# A nanobody against an ATP-cone protein from Culicoidibacter larvae

The target is an ATP-cone domain-containing protein from Culicoidibacter larvae.

Target sequence: MSLTVYYHEVIKRDGLRERFDVIKIVNAIQKAAWATGTELDYEVVQQKITAPIERAVTERAMQVEEIQDMVEVALMQEYPKVAKAYILYRDTRNRERAKREAAREQNR

Starting nanobody, numbered sequentially: QVQLVETGGGLVQPGGSLRLSCTASGFNFRMLAMTWYRQAPGKQRELVAVIRTSGGSTNYTDSVRGRFTISRDNTKNMVYLQMNSLKPEDTAVYYCNVGSSGSWGQGTQVTVSS

Co-folded model of the target and the binder:
Amino acid sequence: MSLTVYYHEVIKRDGLRERFDVIKIVNAIQKAAWATGTELDYEVVQQKITAPIERAVTERAMQVEEIQDMVEVALMQEYPKVAKAYILYRDTRNRERAKREAAREQNR
Amino acid sequence: QVQLVETGGGLVQPGGSLRLSCTASGFNFRMLAMTWYRQAPGKQRELVAVIRTSGGSTNYTDSVRGRFTISRDNTKNMVYLQMNSLKPEDTAVYYCNVGSSGSWGQGTQVTVSS
């Protein structure tokens, strides 16, 4: 039986594809943990959060928003305060992106 | 900013041993599983071994199980691959990687021949 760890590309909001990068997820979780003063148990993060997402990405191509939803659900189960910070940061980033996109449309 | 540096490769006779090392930087090493891949000439890169964050959970592709051992040192941000009972089919460039990252180092050449 061969060991396979091939990740499908992720689909960004603009339809472009990029390589799945678990480091981005880990960095975002750590940032949210810092914001709440939470000390993360690295085994819990790996086994309950990042490993399930990595497994899902080996099964099919996923949209970035689907992956973010999975992170939020998993964080809520293990670290609710961190999950709240993660969600709020994501919401802030989405609002700023929409604002920049609206500005570009006006300049067309 | 992610850097992965593989060392320890070389020329060895069948049945010999080598120990590969990988130094990792630019990310939270302790939070991530680490992997070894290899690529033989004219073939696709294949996964060889994986080790989880605590070092206690490992897995191997069938062709190396029982001969290769992956390990890690979380204090030094290093991953190792101990390769015993080497065979000519193990000849390849070996790369370490973080499980899902697209960042690759230069790799280290392992050549097994008489």

Every structure and every effect on binding described here is computed, and none comes from an experiment.

## CDR1, CDR2 and the target's helices

The first mutant changes Asn28 to Asp, Met31 to Phe, Thr53 to Asn and Ser100 to Asn, and is a better predicted binder than the starting nanobody. In CDR1, Phe31 keeps methionine's contacts with target Val26, Tyr42 and Val45 and also reaches Gln30 and Leu40, suggesting that a ring fills this largely hydrophobic patch more fully. Asp28 retains the hydrogen bond to target Gln30. In CDR2, Asn53 trades a hydrogen bond to target Glu43 for bonds to Gln46 and the Tyr42 backbone. In CDR3, Asn100 loses its packing on target Tyr7 but forms a backbone hydrogen bond with Val22. No substitution can be credited alone, and all four carry forward.

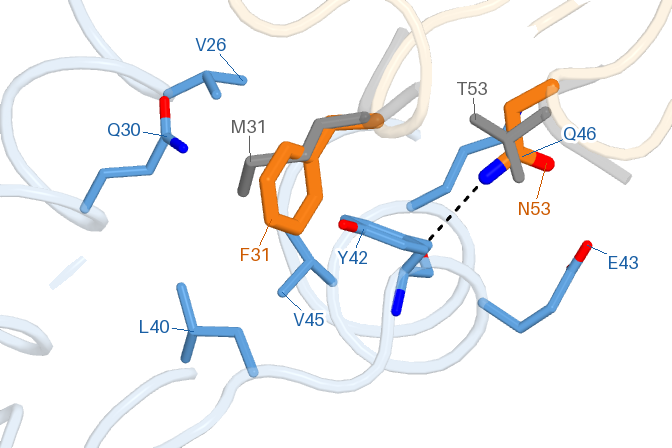
Met31 to Phe and Thr53 to Asn near target Val26, Tyr42 and Gln46, with old side chains gray, new ones orange and target residues blue. In every panel, a dashed line is a polar contact in that particular model; a bond that most other predictions lack is treated as absent in the text.

With Arg30 to Met, Ala33 to Thr, Arg52 to Asp and Ser54 to Arg, the nanobody is less likely to bind, by the model, than the best design so far. It has no reliable pose, so only the old contacts offer clues. Arg30 hydrogen-bonds to target Tyr42, while Arg52 forms a salt bridge with target Glu43 and Ser54 hydrogen-bonds to the same glutamate. Aspartate at 52 would replace that attraction with repulsion.

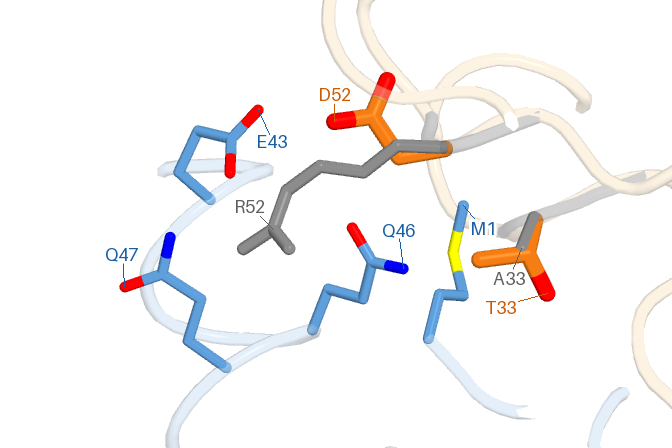
Arg52 to Asp and Ala33 to Thr, laid onto the earlier pose beside target Glu43, Gln46 and Gln47.

Changing Phe31 to Ile and Asn53 to Ser gives a much poorer predicted binder, with no dependable placement. Isoleucine probably cannot span the patch from target Val26 to Tyr42, and serine may be too short for asparagine's hydrogen bonds.

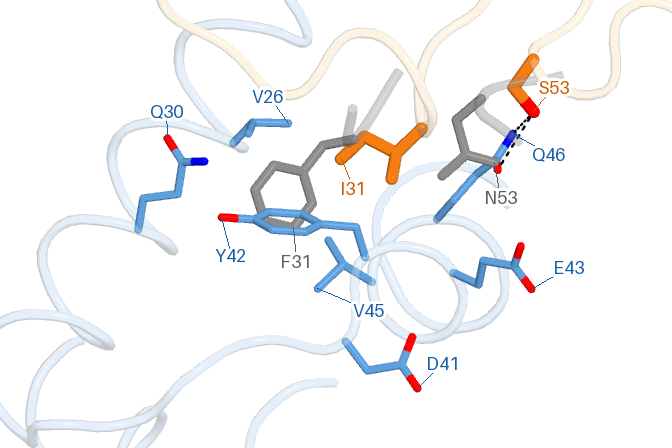
Phe31 to Ile and Asn53 to Ser near target Val26, Tyr42 and Gln46.

## CDR3 and neighboring loop positions

A mutant combining Phe27 to Met, Asp28 to Asn and Ser101 to Arg is far less likely to bind, by the model, and its position is unresolved. Phe27 and Ser101 both rest against target Ile23, where losing a ring or adding a long charged chain could spoil the fit. Asn28 is a weaker suspect, since it bonds to target Gln30 in the starting nanobody.

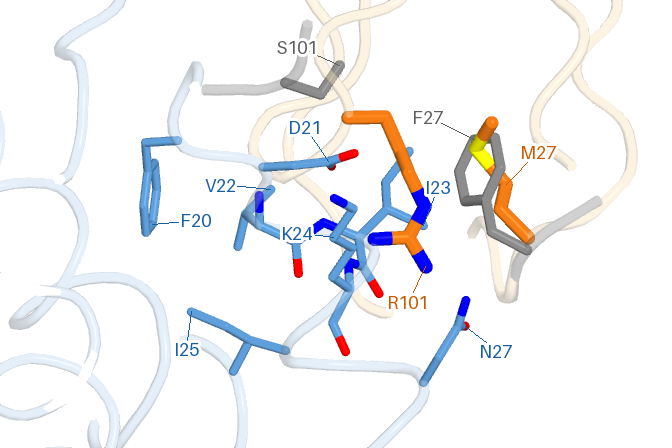
Ser101 to Arg and Phe27 to Met, laid onto the earlier pose around target Asp21, Val22 and Ile23.

Ala33 to Gln, Gly56 to Ser and Asn100 to Ser together make a better predicted binder. The restored Ser100 gives up the backbone bond with target Val22, but packs against Tyr7, Phe20, Val22 and Glu54 and hydrogen-bonds to Glu54. A small hydroxyl side chain may fit this spot more easily. Gln33 only grazes the target and position 56 has no lasting contact before or after, so their share is unclear. This becomes the best design so far.

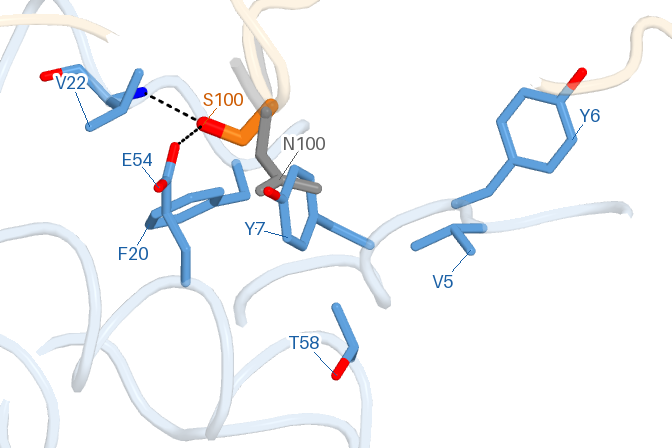
Asn100 to Ser among target Tyr7, Phe20, Val22 and Glu54.

The next mutant, with Val50 to Ile, Arg52 to Gln, Asn59 to Glu and Gly102 to Gln, is a poorer predicted binder. Gln52 hydrogen-bonds to target Gln46 in place of arginine's salt bridge with Glu43. Ile50 shifts from target Met1 to Leu3, Glu59 merely brushes Leu3, and Gln102 packs against Arg19. Binder Ser100 also loses its packing on target Glu54. The missing charge pair is a plausible cost that the new contacts do not repay.

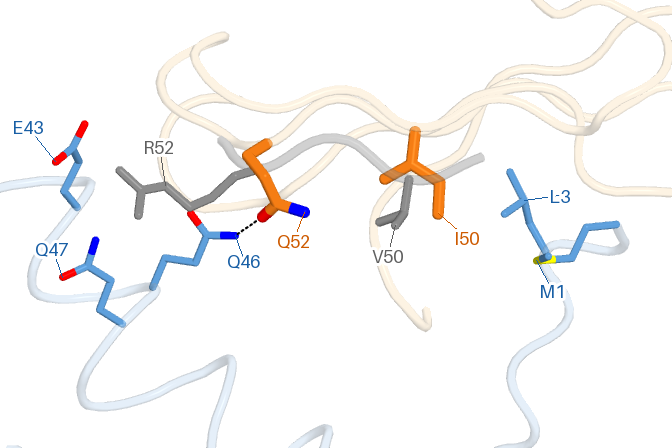
Arg52 to Gln and Val50 to Ile near target Met1, Leu3, Glu43 and Gln46.

## Around target Tyr42, Glu43 and Gln46

After Gln33 to Tyr, Asn53 to Thr and Ser54 to Asp, binding is much less likely, by the model, and no trustworthy pose emerges. Asp54 puts a negative charge where serine hydrogen-bonds to target Glu43, and Tyr33 adds bulk where glutamine hardly meets the target. Thr53 may forfeit the bond to the target's Tyr42 backbone, although the starting nanobody accommodates it.

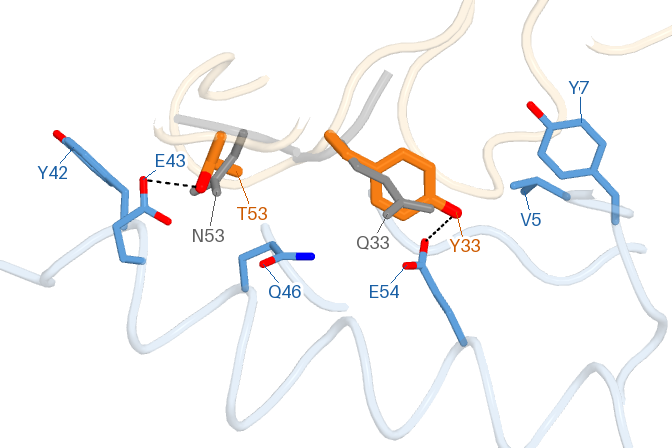
Asn53 to Thr and Gln33 to Tyr near target Tyr7, Tyr42, Glu43 and Gln46.

Asp28 to Val, Asn53 to Met, Val98 to Ile and Gly102 to Tyr yield a far poorer predicted binder that cannot be placed with confidence. Methionine cannot replace the hydrogen bond from Asn53 to the target's Tyr42 backbone. Ile98 might crowd target Ile23, and Tyr102 puts a large ring where glycine skims target Arg19 and Phe20.

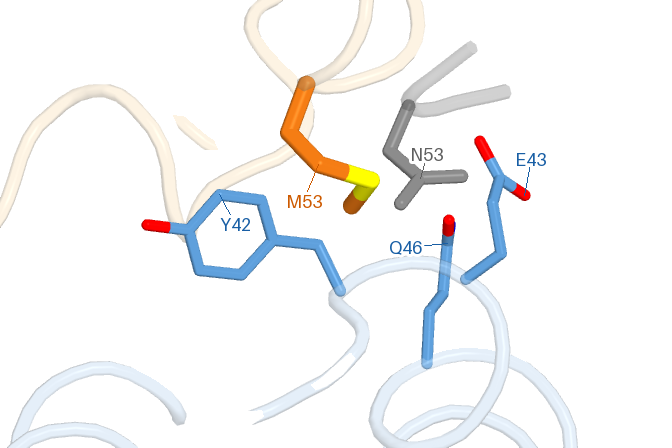
Asn53 to Met beside target Tyr42, Glu43 and Gln46.

## CDR3 and the target's N-terminal loops

The CDR3 pair Ser101 to Ala and Ser103 to Phe also makes a much poorer predicted binder, without a settled pose. Ser101 lies only lightly against target Phe20, Asp21 and Ile23, and Ser103 makes no consistent contact, so the contacts do not explain a loss this large.

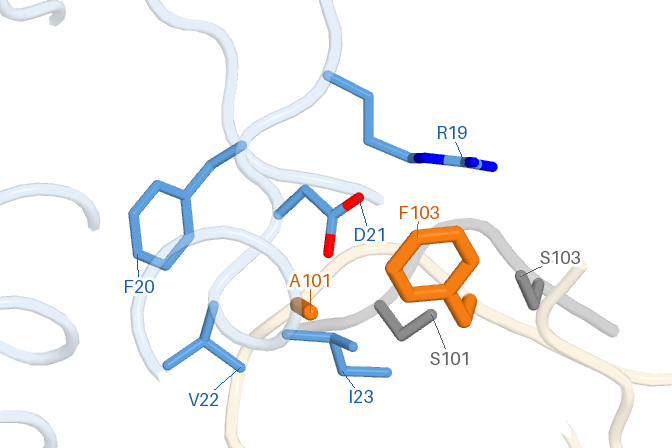
Ser101 to Ala and Ser103 to Phe near target Arg19, Phe20, Asp21 and Ile23.

With Ser54 to Thr, Asn59 to Arg and Ser103 to Glu, the mutant is more likely to bind, by the model. Thr54 packs against target Glu43 instead of hydrogen-bonding to it. Arg59 lies along target Met1 and Leu3, whereas asparagine only brushes Met1. Glu103 just reaches target Arg19, a possibly favorable pairing of charges.

Other contacts shift too. Binder Leu32 gains target Ile23, and the backbones of binder Gly26 and Glu46 bond to target Asn27 and Tyr6, respectively. Ser100 trades its packing on target Tyr7, Phe20 and Val22 for packing on Tyr6 and a bond to the Tyr7 backbone. The gain may lie in this wider rearrangement, and all three substitutions are kept.

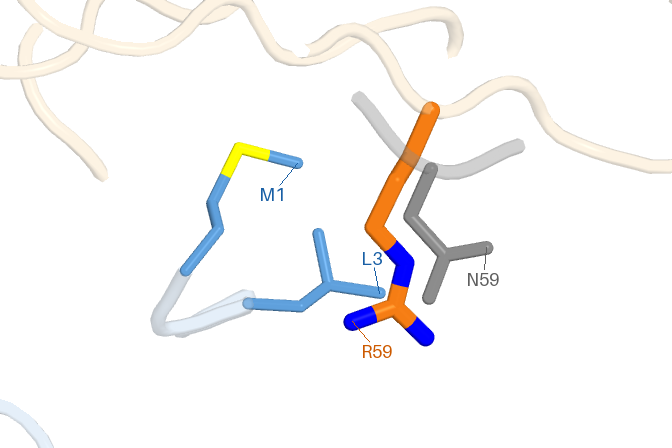
Asn59 to Arg beside target Met1 and Leu3.

Phe31 to Ile, Leu32 to Arg, Thr54 to Arg and Ser100 to Trp leave the nanobody far less likely to bind, by the model, with its placement uncertain. Besides removing the ring at 31, they put a charge where Leu32 meets the hydrophobic target residues Val22, Ile23 and Val26. Tryptophan may also be too large for serine's place against the target's Tyr7 backbone.

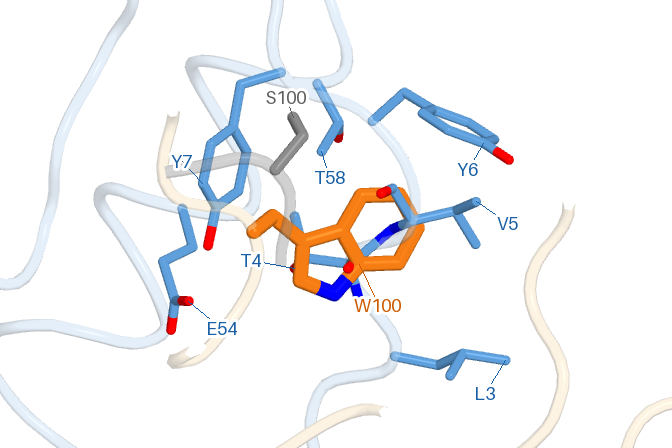
Ser100 to Trp, laid onto the earlier pose near target Val5, Tyr6, Tyr7 and Glu54.

A much poorer predicted binder results from Phe27 to Asn, Arg59 to Trp, Gly99 to Ile and Ser101 to Leu. No convincing pose is found. Asn27 removes the binder's ring from target Ile23, and Leu101 cannot make serine's current hydrogen bond to the target's Val22 backbone. Ile99 adds bulk near target Val5 and Tyr7, which could push CDR3 away.

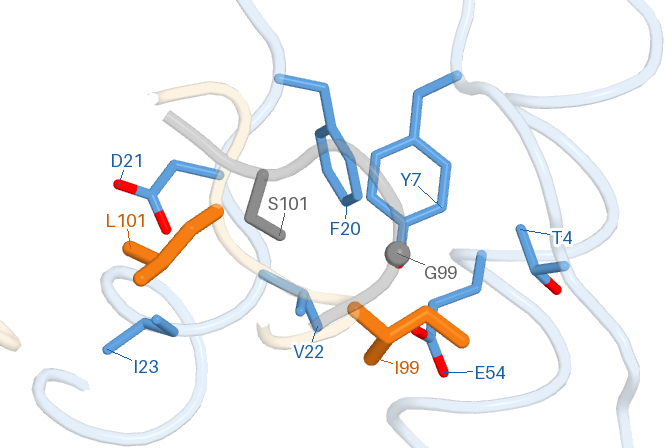
Gly99 to Ile and Ser101 to Leu, laid onto the earlier pose near target Tyr7, Asp21 and Val22.

## The helical face and the target's N-terminus

The mutant carrying Phe31 to Val, Asn53 to Lys and Arg59 to Met is much less likely to bind, by the model, and has no clear docking position. Valine probably leaves much of the patch around target Val26 and Tyr42 uncovered. Lysine may be too long to reproduce the bond from Asn53 to the target's Tyr42 backbone, while methionine's fit against target Met1 and Leu3 is unknown.

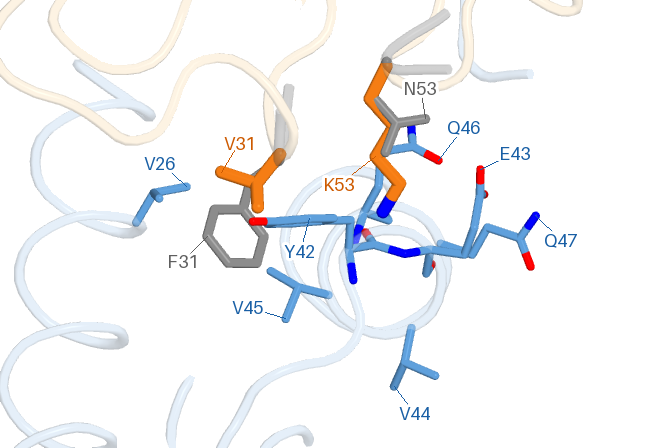
Phe31 to Val and Asn53 to Lys, laid onto the earlier pose near target Val26, Tyr42 and Gln46.

Reverting Arg59 to Asn and Glu103 to Ser gives a poorer predicted binder. Asn59 hydrogen-bonds to the target's Met1 backbone instead of packing on Met1 and Leu3, and Ser103 loses the light touch on target Arg19. Binder Val50 and Arg52 pick up target Met1 and Gln47, but the recently gained contacts of binder Gly26, Leu32 and Glu46 disappear. Thr54 alone therefore seems insufficient to hold that arrangement.

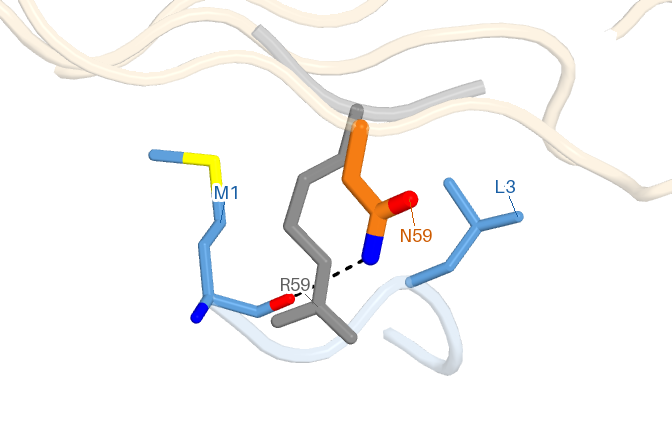
Arg59 to Asn beside target Met1 and Leu3.

Arg52 to Tyr, Ser57 to Arg, Arg59 to Asn and Gly102 to Ser make binding far less likely, by the model, and leave the pose in doubt. Tyrosine cannot form the salt bridge with target Glu43. Gly102 now hydrogen-bonds through its backbone to target Arg19 and Phe20, an approach that even a small side chain might disturb. Ser57 has no regular contact to lose.

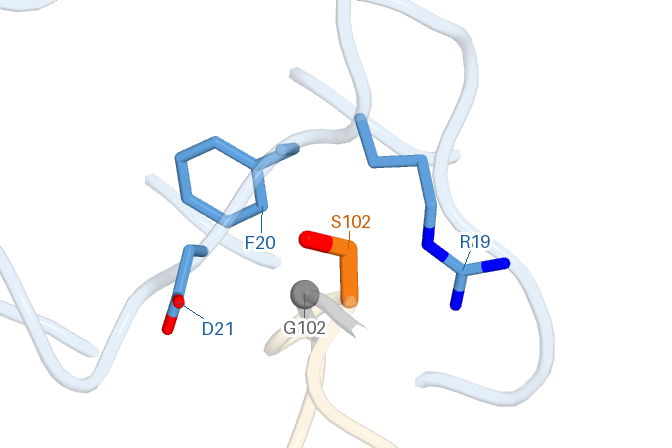
Gly102 to Ser, laid onto the earlier pose near target Arg19, Phe20 and Asp21.

## CDR1 and the surface around target Val26

Combining Gly26 to Ser, Phe31 to Trp, Ser57 to Gly and Gly102 to Asn produces a far poorer predicted binder, with no credible pose. Tryptophan may overfill the patch that phenylalanine covers. However, both replaced glycines make backbone hydrogen bonds, Gly26 to target Asn27 and Gly102 to target Arg19 and Phe20, so altered loop geometry is an equally reasonable explanation.

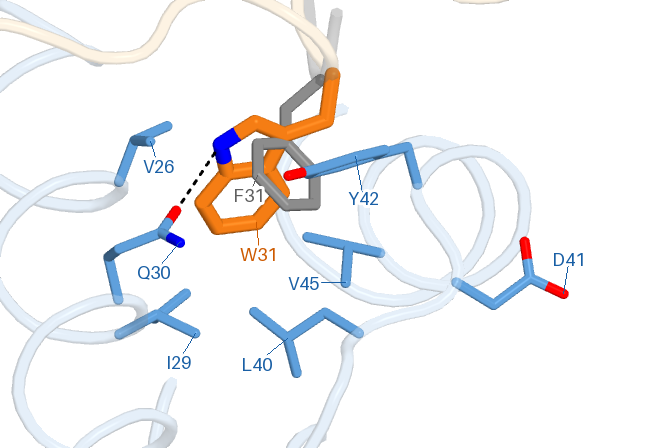
Phe31 to Trp among target Val26, Gln30, Leu40, Tyr42 and Val45.

Leu32 to Phe with Arg59 to Asn is a better predicted binder. Phe32 meets the same target residues as leucine, Val22, Ile23 and Val26, perhaps covering them more completely. Asn59 hydrogen-bonds to the target's Met1 backbone and keeps the packing on Leu3. Binder Asp28 gains packing on target Tyr42, while Gly26 loses its bond to target Asn27. Because Asn59 also appears in poorer mutants, Phe32 is the likelier contributor, though it is never tested alone. Both enter the best design so far.

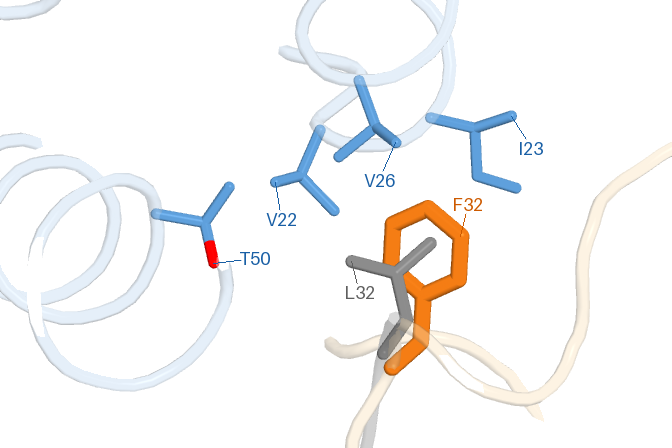
Leu32 to Phe against target Val22, Ile23 and Val26.

With Arg30 to Ser, Phe31 to Ile and Arg52 to Tyr, the mutant is much less likely to bind, by the model, and cannot be reliably positioned. Arg30 and Phe31 both lie against target Tyr42, and Arg52 pairs with the adjacent Glu43, so the substitutions probably weaken neighboring anchors at once.

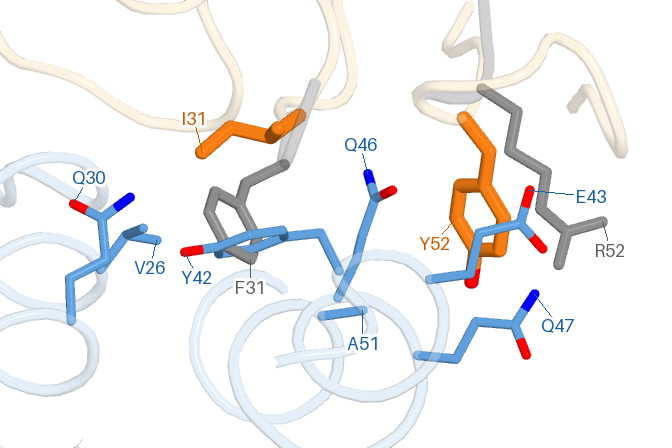
Phe31 to Ile and Arg52 to Tyr near target Val26, Tyr42, Glu43 and Gln46.

Phe31 to Ile, Arg52 to Lys and Asn53 to Thr give a far poorer predicted binder, again without a secure pose. Lysine keeps the charge but may not match arginine's reach to target Glu43, and threonine alters the packing against target Gln46. Every mutant with Ile31 fares much worse, which casts suspicion on it, although it always comes with other substitutions.

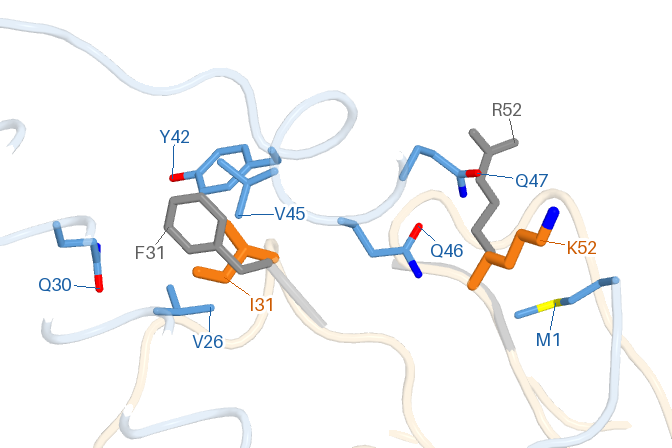
Phe31 to Ile and Arg52 to Lys, laid onto the earlier pose near target Met1, Val26, Tyr42 and Gln46.

## The whole interface

The best design overall is the mutant that introduces Phe32 with Asn59. It is a far better predicted binder than the starting nanobody, and its interface is modelled with confidence. It differs from the start by Asp28, Phe31, Phe32, Gln33, Asn53, Thr54, Ser56 and Glu103.

Final sequence: QVQLVETGGGLVQPGGSLRLSCTASGFDFRFFQMTWYRQAPGKQRELVAVIRNTGSSTNYTDSVRGRFTISRDNTKNMVYLQMNSLKPEDTAVYYCNVGSSGEWGQGTQVTVSS

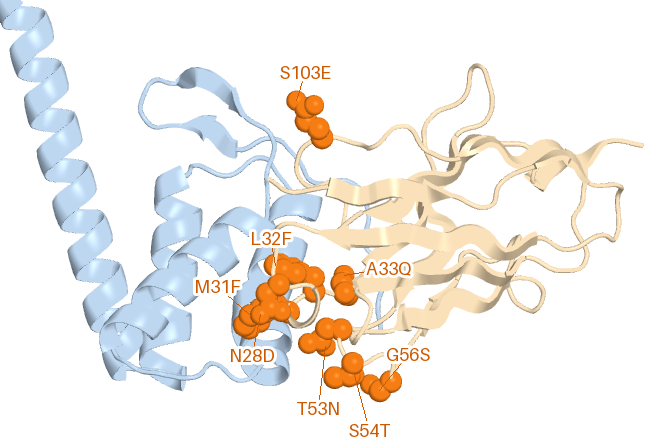
The final complex, with the target pale blue, the binder pale orange and side chains that differ from the start as orange spheres.

The predictions favor an aromatic CDR1 on the target's hydrophobic helical face: Phe27 on Ile23, Phe32 across Val22, Ile23 and Val26, and Phe31 reaching from Val26 to Leu40, Tyr42 and Val45. Binder Val2 and Val98 add to this packing. At the edge, they favor polar partners: Asp28 and Arg30 for target Tyr42, Arg52 and a small neutral residue at 54 for Glu43, and Asn53 for Gln46.

In CDR3, the preference is for small residues, with Gly99, Ser100, Ser101 and Gly102 letting the loop hydrogen-bond to the target backbone at Tyr7, Phe20 and Val22. Binder Tyr37, Arg45, Glu46, Leu47, Val50 and Asn59 hold the target's N-terminal stretch from Met1 to Tyr6.

The predictions argue against branched side chains or tryptophan at binder position 31, a charge at 32, replacing Arg52, acidic residues facing target Glu43, and bulk at positions 99 to 102. Each of these cautions is inferred from mutants carrying several substitutions.